# Editing a 70-residue minibinder against a Methylophaga surface antigen domain

The target was a surface antigen domain-containing protein from an unclassified Methylophaga.

Target sequence: MKGIIIMIATGLSLTINVFAETSNLEFLAGVEAGIDTATAMSDTDLEHTQHVLSAQPIGVAKSWYNEGTSTLYNIKIVKYFQQDKLACVNYDLMVQHNESLDIKPLTACLNHQGNWIASLS

Starting binder: DEIKEAIKKLYKKVIKRLKEKGVSKEDKIKILIKVIDKLHDFYYNYDNEEAYDEAEKDLKELLKEELGEN

Modelled complex:
């Protein structure tokens, strides 16, 4: 990685700055469905998310149900765009569990390994 | 915010109706997939109070069809 290196501060430094790109620092798109909650995506749900973000037409919703967690997920792509030479997507994630429904407008970008990574900032 | 709360309000009405009707788990999942698609359309296109009333009407019609009512 570059620049930032110094960027990086950082630990690098900068502002946010630090950047360090390891698999431990990148979260697959969909982790925002929950951390430490009943609605957290399983590995299979995360794979579904990868497939949907790669294949789904803009404005077409795709749903799937996780029997193990009794959670229904729905993704609708809002738009694709480019940021820093990476393909990125804005999408809306709906998470239904029991009597709760949550809606999360989210962003993900493709990394060099071809995985959609959650935008955490 | 206000749109998210409107969606949650509509969703709760649907859940209440499904509980009253006593649908099977399998039927509930099938119906909720369709309900969530409509709620997503509402969220995506929301621009006025008439949109809420139309979404509510559409959900009521969807539930009548799925629950076998006229």
């Amino acid at each position: 990685m570059k620049g930032i290196i110094i960027m990086i501060a950082t630990g690098l430094s900068l502002t946010i700055n630090v950047f360090a790109e390891t698999s431990n620092l990148e979260f697959l798109a969909g982790v925002e469905a929950g951390i430490d909650t009943a609605t957290a995506m399983s590995d299979t749900d995360l794979e579904h998310t990868q497939h949907v973000l790669s294949a789904q037409p803009i404005g077409v919703a795709k749903s799937w149900y996780n029997e193990g967690t009794s959670t229904l997920y729905n993704i609708k792509i809002v738009k694709y765009f480019q940021q820093d030479k990476l393909a990125c997507v804005n999408y809306d994630l709906m998470v239904q569990h029991n009597e709760s429904l949550d809606i999360k407008p989210l962003t993900a970008c493709l990394n060099h390994q071809g995985n959609w990574i959650a935008s955490l900032s | 915010d206000e749109i998210k709360e409107a969606i949650k309000k509509l969703y709760k009405k649907v859940i209440k109706r499904l509980k009253e009707k006593g649908v099977s788990k399998e039927d509930k999942i099938k119906i909720l997939i369709k309900v969530i698609d409509k709620l997503h359309d509402f969220y995506y296109n929301y621009d006025n109070e008439e949109a809420y009333d139309e979404a509510e009407k559409d959900l009521k019609e969807l539930l009548k069809e799925e629950l076998g009512e006229n």

All structures and binding effects described here were computed predictions, with nothing measured at the bench.

## Step 1: D41Q

Following D41Q, the binder was predicted to bind about as strongly as before. Asp41, on the binder's second helix, had formed a salt bridge with Lys76 on a target strand, whereas the neutral Gln41 only grazed that lysine. The charge pair apparently contributed little, as often happens when a salt bridge competes with water. The starting design remained the current lead.

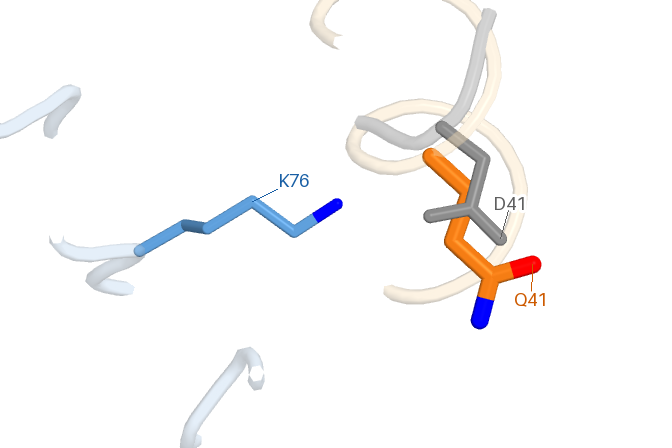
D41Q beside target Lys76, with the old side chain in gray, the new one in orange and target residues in blue. Throughout, dashed lines are the polar contacts of just the one model drawn; a bond that most other predictions lack is treated as absent in the text.

## Step 2: D41W

When D41W was introduced, predicted binding weakened. The model could not place this variant reliably, so there were no new contacts to compare with the bridge to target Lys76. Since glutamine had given up that bridge harmlessly, tryptophan's bulk or hydrophobicity was the likelier problem. Asp41 stayed.

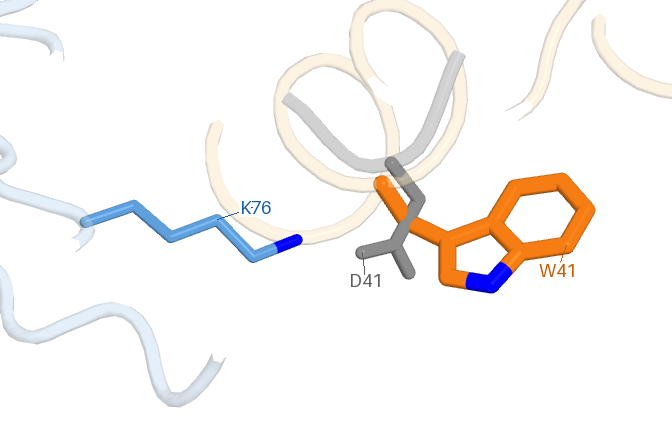
The D41W edit with target Lys76.

## Step 3: K19F

As for K19F, the binder was expected to hold the target more loosely. Lys19, on the binder's first helix, had rested against the target's loop residue Glu99 and paired with its charge. The variant had no dependable binding mode, but a nonpolar ring would plausibly be a poor neighbor for a carboxylate. The edit was dropped.

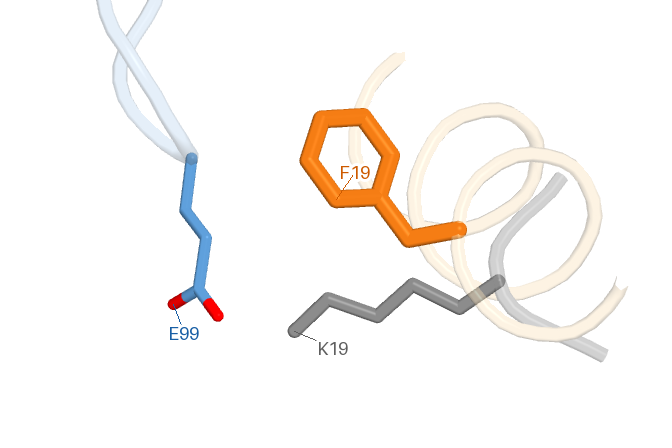
The K19F edit with target Glu99.

## Step 4: Y11F

With Y11F, the computed verdict was weaker binding. Tyr11, on the binder's first helix, had lain against target Gln96, Glu99, Ser100 and Leu101, while hydrogen bonding to Gln96 and the backbone of Asn98. Phenylalanine keeps the ring but lacks the hydroxyl, and this variant's placement was uncertain. That suggested the site needed a polar group as well as a flat surface, and Tyr11 stayed.

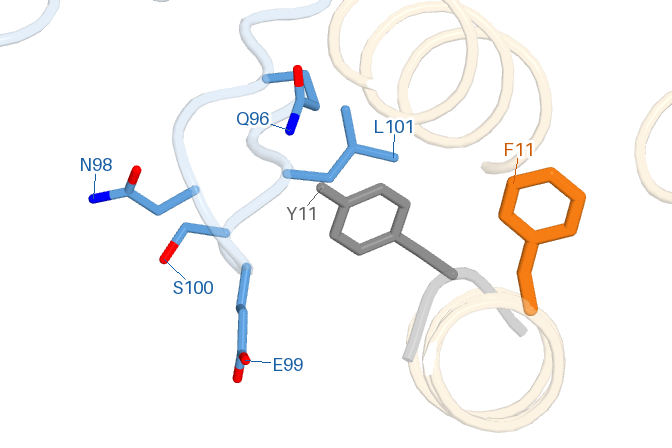
Y11F laid onto the earlier design's pose, with target Gln96, Asn98, Glu99, Ser100 and Leu101.

## Step 5: Y11R and I15N

Following Y11R and I15N together, predicted binding was weaker. The pair removed the binder's tyrosine from the patch around target Gln96 and, a helical turn away, the isoleucine that had leaned on target Glu99. No trustworthy complex emerged. Arginine can hydrogen bond but is long and flexible, and asparagine is less favorable in a helix, so either could have been responsible. Neither was kept.

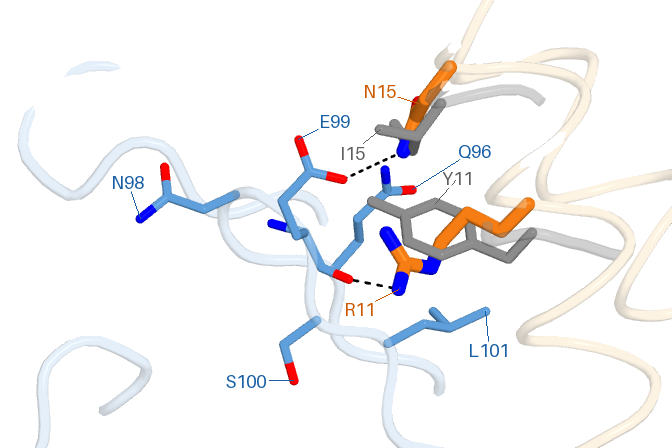
Y11R and I15N with target Gln96, Asn98, Glu99, Ser100 and Leu101.

## Step 6: K4Y and Y43V

When K4Y and Y43V were introduced, modelled binding was essentially unchanged. Near the binder's N-terminus, Lys4 had hydrogen bonded to the backbone of target Ile103, while Tyr4 instead lay against Ile103 and Pro105. On the second helix, Tyr43 had covered target Asp92 and Ile103, but the shorter Val43 hardly reached Asp92. A gain may have offset a loss, or both edits may have mattered little. The current lead stood.

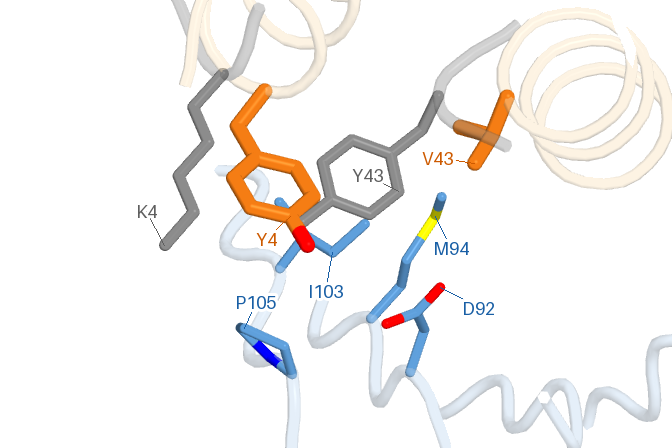
K4Y and Y43V with target Asp92, Met94, Ile103 and Pro105.

## Step 7: I15H

As for I15H, the binder was predicted to hold on just like the current lead. His15 sat against target Glu99 as Ile15 had, although the binder's Lys19 lost both its packing and its salt bridge with that glutamate. The bridge therefore looked dispensable here, which hinted that K19F had suffered from more than a missing charge pair. Ile15 was retained.

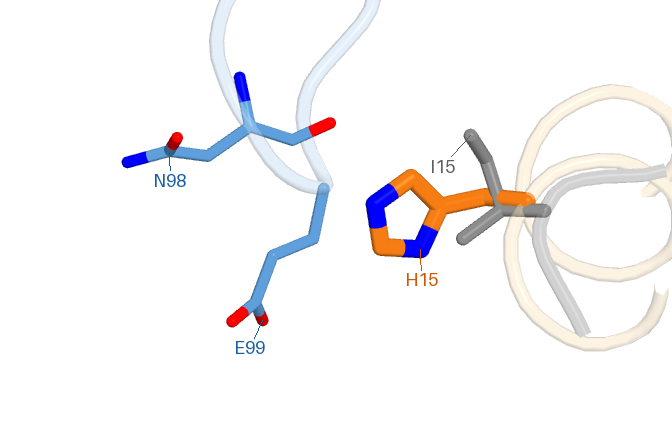
The I15H edit with target Asn98 and Glu99.

## Step 8: L32I

With L32I, the computed verdict was no real change. Leu32, on the binder's second helix, had only brushed target Leu72 and Gln96, and Ile32 made closer contact with Gln96. Rearranging the branches of a hydrophobic side chain seemed to achieve little at this marginal contact, so the edit was not carried forward.

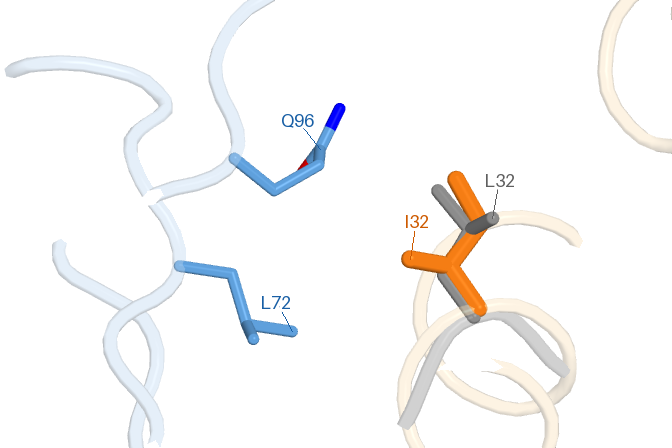
The L32I edit with target Leu72 and Gln96.

## Step 9: Y44Q

Following Y44Q, the binder was predicted to bind much more strongly. Tyr44, on the second helix, had lain over target Lys76 and Val78 without hydrogen bonding. Gln44 gave up Val78 but stayed against Lys76, and it hydrogen bonded to both the Lys76 backbone and target Asp92. An amide can donate and accept hydrogen bonds, which probably suited these polar groups on the target's strands better than a large ring did.

Elsewhere, the binder's His40 gained a hydrogen bond to the Asp92 backbone and its Tyr43 reached target Met94, while its Lys19 no longer packed against Glu99. This variant became the current lead.

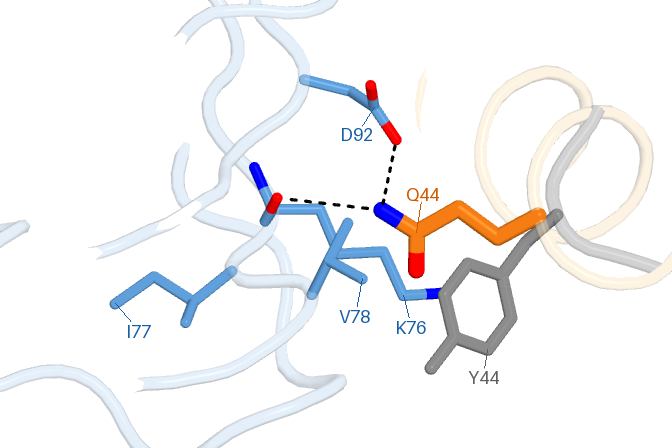
The Y44Q edit with target Lys76, Ile77, Val78 and Asp92.

## Step 10: Y11F with Gln44 in place

When Y11F was introduced into the new lead, predicted binding fell sharply. The binder's Tyr11 had still been hydrogen bonding to target Gln96 and the Asn98 backbone, and without its hydroxyl the model again found no convincing arrangement. The gain at position 44 apparently could not make up for a nonpolar ring at position 11, and the edit was discarded.

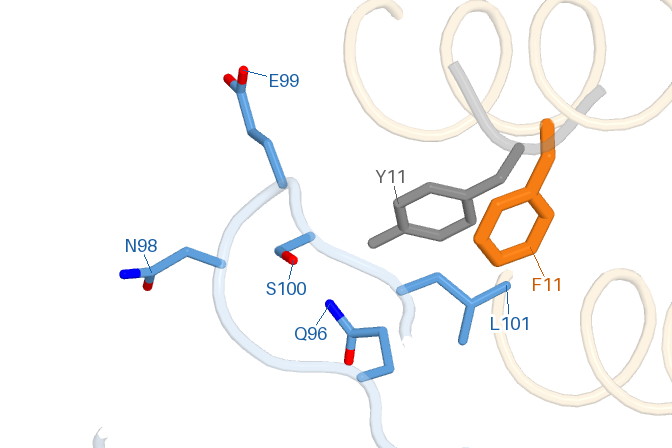
Y11F laid onto the earlier design's pose, with target Gln96, Asn98, Glu99, Ser100 and Leu101.

## Step 11: Y11H and I36L

As for Y11H with I36L, the binder was expected to grip the target more tightly. His11 kept the hydrogen bond to target Gln96 and the packing against Gln96 and Leu101, but let go of Asn98, Glu99 and Ser100. Set beside the phenylalanine results, this suggested that a ring able to hydrogen bond to Gln96 was what counted.

On the binder's second helix, Leu36 touched the same target residues as Ile36 had: Leu72, Asn74, Met94 and Leu101. The binder's Tyr43 lost its contact with Met94. These contacts did not explain the gain, and neither edit could be credited alone. Both went into the current lead.

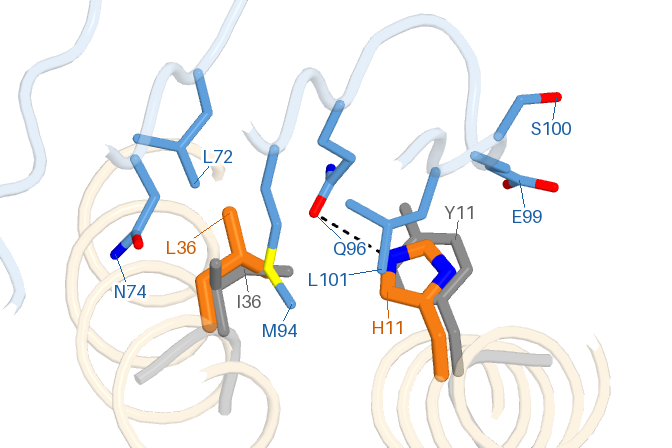
Y11H and I36L with target Leu72, Asn74, Met94, Gln96, Glu99, Ser100 and Leu101.

## Step 12: Y43R

With Y43R, the computed verdict was a severe loss of binding. The binder's Tyr43 had rested on target Asp92 and Ile103. Arginine might have paired with the aspartate, but the variant could not be positioned with confidence. Valine had been tolerated here alongside K4Y, so a long, charged side chain near Ile103 seemed a likelier cause than loss of the ring alone. Tyr43 stayed.

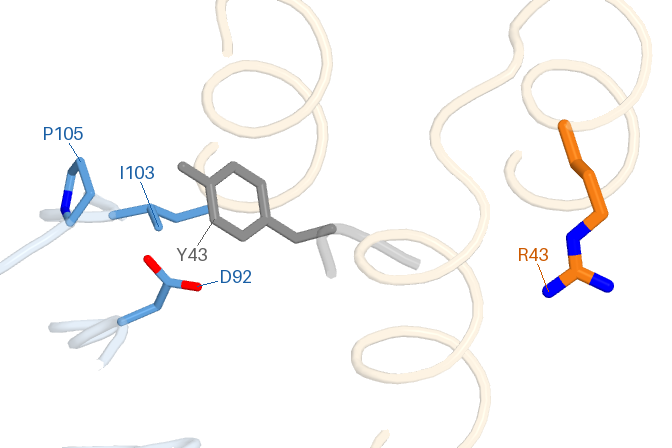
Y43R laid onto the earlier design's pose, with target Asp92, Ile103 and Pro105.

## Step 13: I15K and I29L

Following I15K and I29L, predicted binding was far weaker. Locally, both looked reasonable. Lys15 kept the isoleucine's contact with target Glu99 and added a hydrogen bond to the Asn98 backbone. Leu29, on the binder's second helix, kept the contact with target Tyr65 and also reached Leu72.

However, the binder's Lys19 lost its salt bridge to target Glu99, and its Lys25 lost the one to target Glu67. The former had vanished harmlessly with I15H, so the contacts gave only a partial explanation at best, and the blame could not be divided. Both edits were dropped.

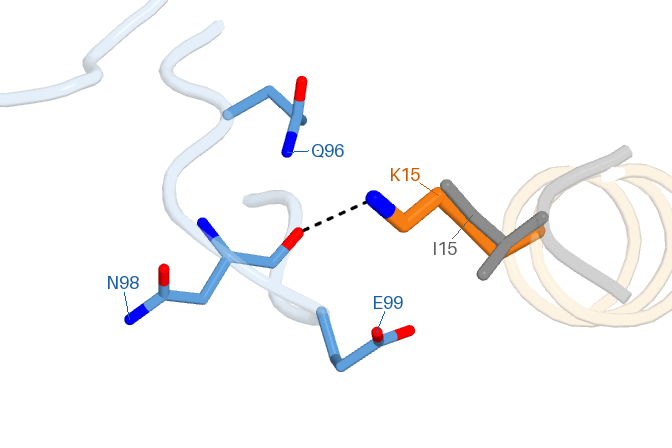
The I15K edit with target Gln96, Asn98 and Glu99.

## Step 14: L36R

When L36R was introduced, modelled binding was greatly weakened. The binder's Leu36 had sat among target Leu72, Asn74, Met94 and Leu101, and the arginine variant yielded no reliable complex. That patch is mostly hydrophobic and had accepted both isoleucine and leucine. Pushing a charge into it would probably cost hydration with no acidic partner in return, so Leu36 remained.

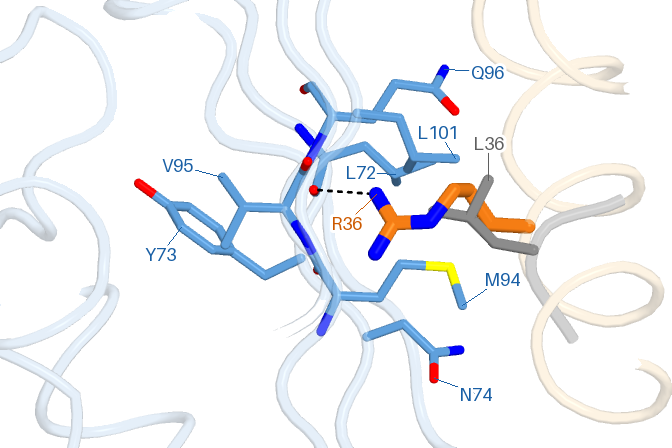
The L36R edit with target Leu72, Tyr73, Asn74, Met94, Val95, Gln96 and Leu101.

## Step 15: H40M

As for H40M, the binder was predicted to hold the target more tightly. His40, on the second helix, had hydrogen bonded to target Asn74 and touched Asn74, Ile75, Lys76, Asp92 and Met94. Met40 lost the hydrogen bond and the Ile75 contact but kept the rest. The gain thus came without new partners, perhaps because a flexible, nonpolar side chain fitted better against Met94 and the aliphatic stem of Lys76, and was easier to bury. Met40 joined the current lead.

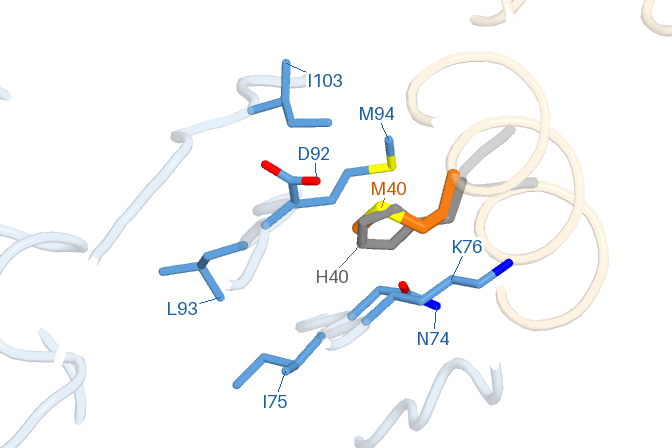
The H40M edit with target Asn74, Ile75, Lys76, Asp92, Leu93, Met94 and Ile103.

## Step 16: K8R

With K8R, the computed verdict was about the same binding. Lys8, on the binder's first helix, had scarcely met target Leu101, while Arg8 formed a salt bridge with target Asp102. Adding this charge pair made as little difference as removing one had with D41Q, possibly because water competed for both. The edit was not kept.

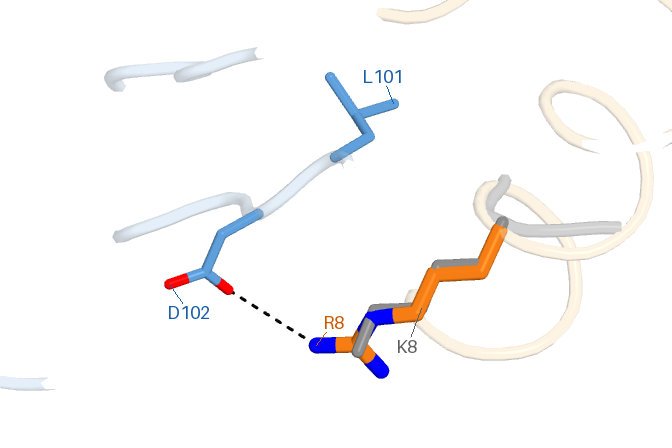
The K8R edit with target Leu101 and Asp102.

## The resulting design

The best design overall carried Y11H, I36L, H40M and Y44Q. It was predicted to bind far better than the starting design, with a confidently modelled interface.

Final binder: DEIKEAIKKLHKKVIKRLKEKGVSKEDKIKILIKVLDKLMDFYQNYDNEEAYDEAEKDLKELLKEELGEN

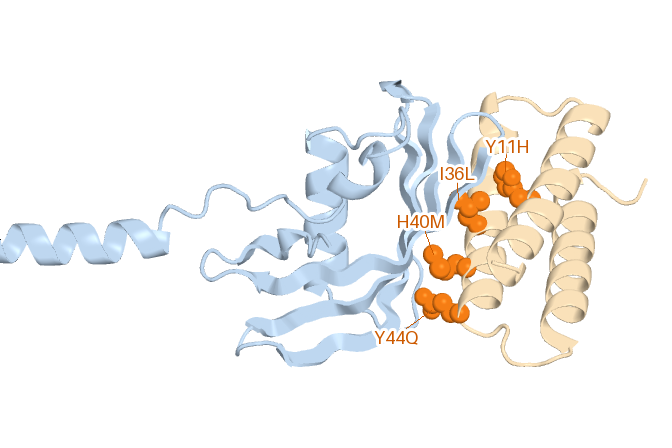
The whole final complex, with the target in pale blue, the binder in pale orange and the side chains that differ from the start as orange spheres.

## What this target wanted from a binder

The predictions favored a second helix laid across the target's strands, with hydrophobic side chains in the middle of the contact and a polar one at its end. That meant leucine or isoleucine at binder position 36 against target Leu72, Met94 and Leu101, methionine at 40 beside target Met94 and Lys76, and glutamine at 44 bonding to target Asp92 and the Lys76 backbone. The binder's Ile29, Ile33, Asp37 and Leu39 also made contact, though none was tested alone.

On the first helix, the predictions favored a ring at position 11 that could hydrogen bond to target Gln96, either histidine or tyrosine. Individual salt bridges seemed to count for less, since they could come or go with little computed effect.

The choices to avoid were phenylalanine at binder positions 11 or 19, tryptophan at 41, and arginine at 36 or 43. The pairs Y11R with I15N and I15K with I29L were also disfavored. Overall, matching each side chain's size and polarity to its patch of the target predicted better than simply adding contacts.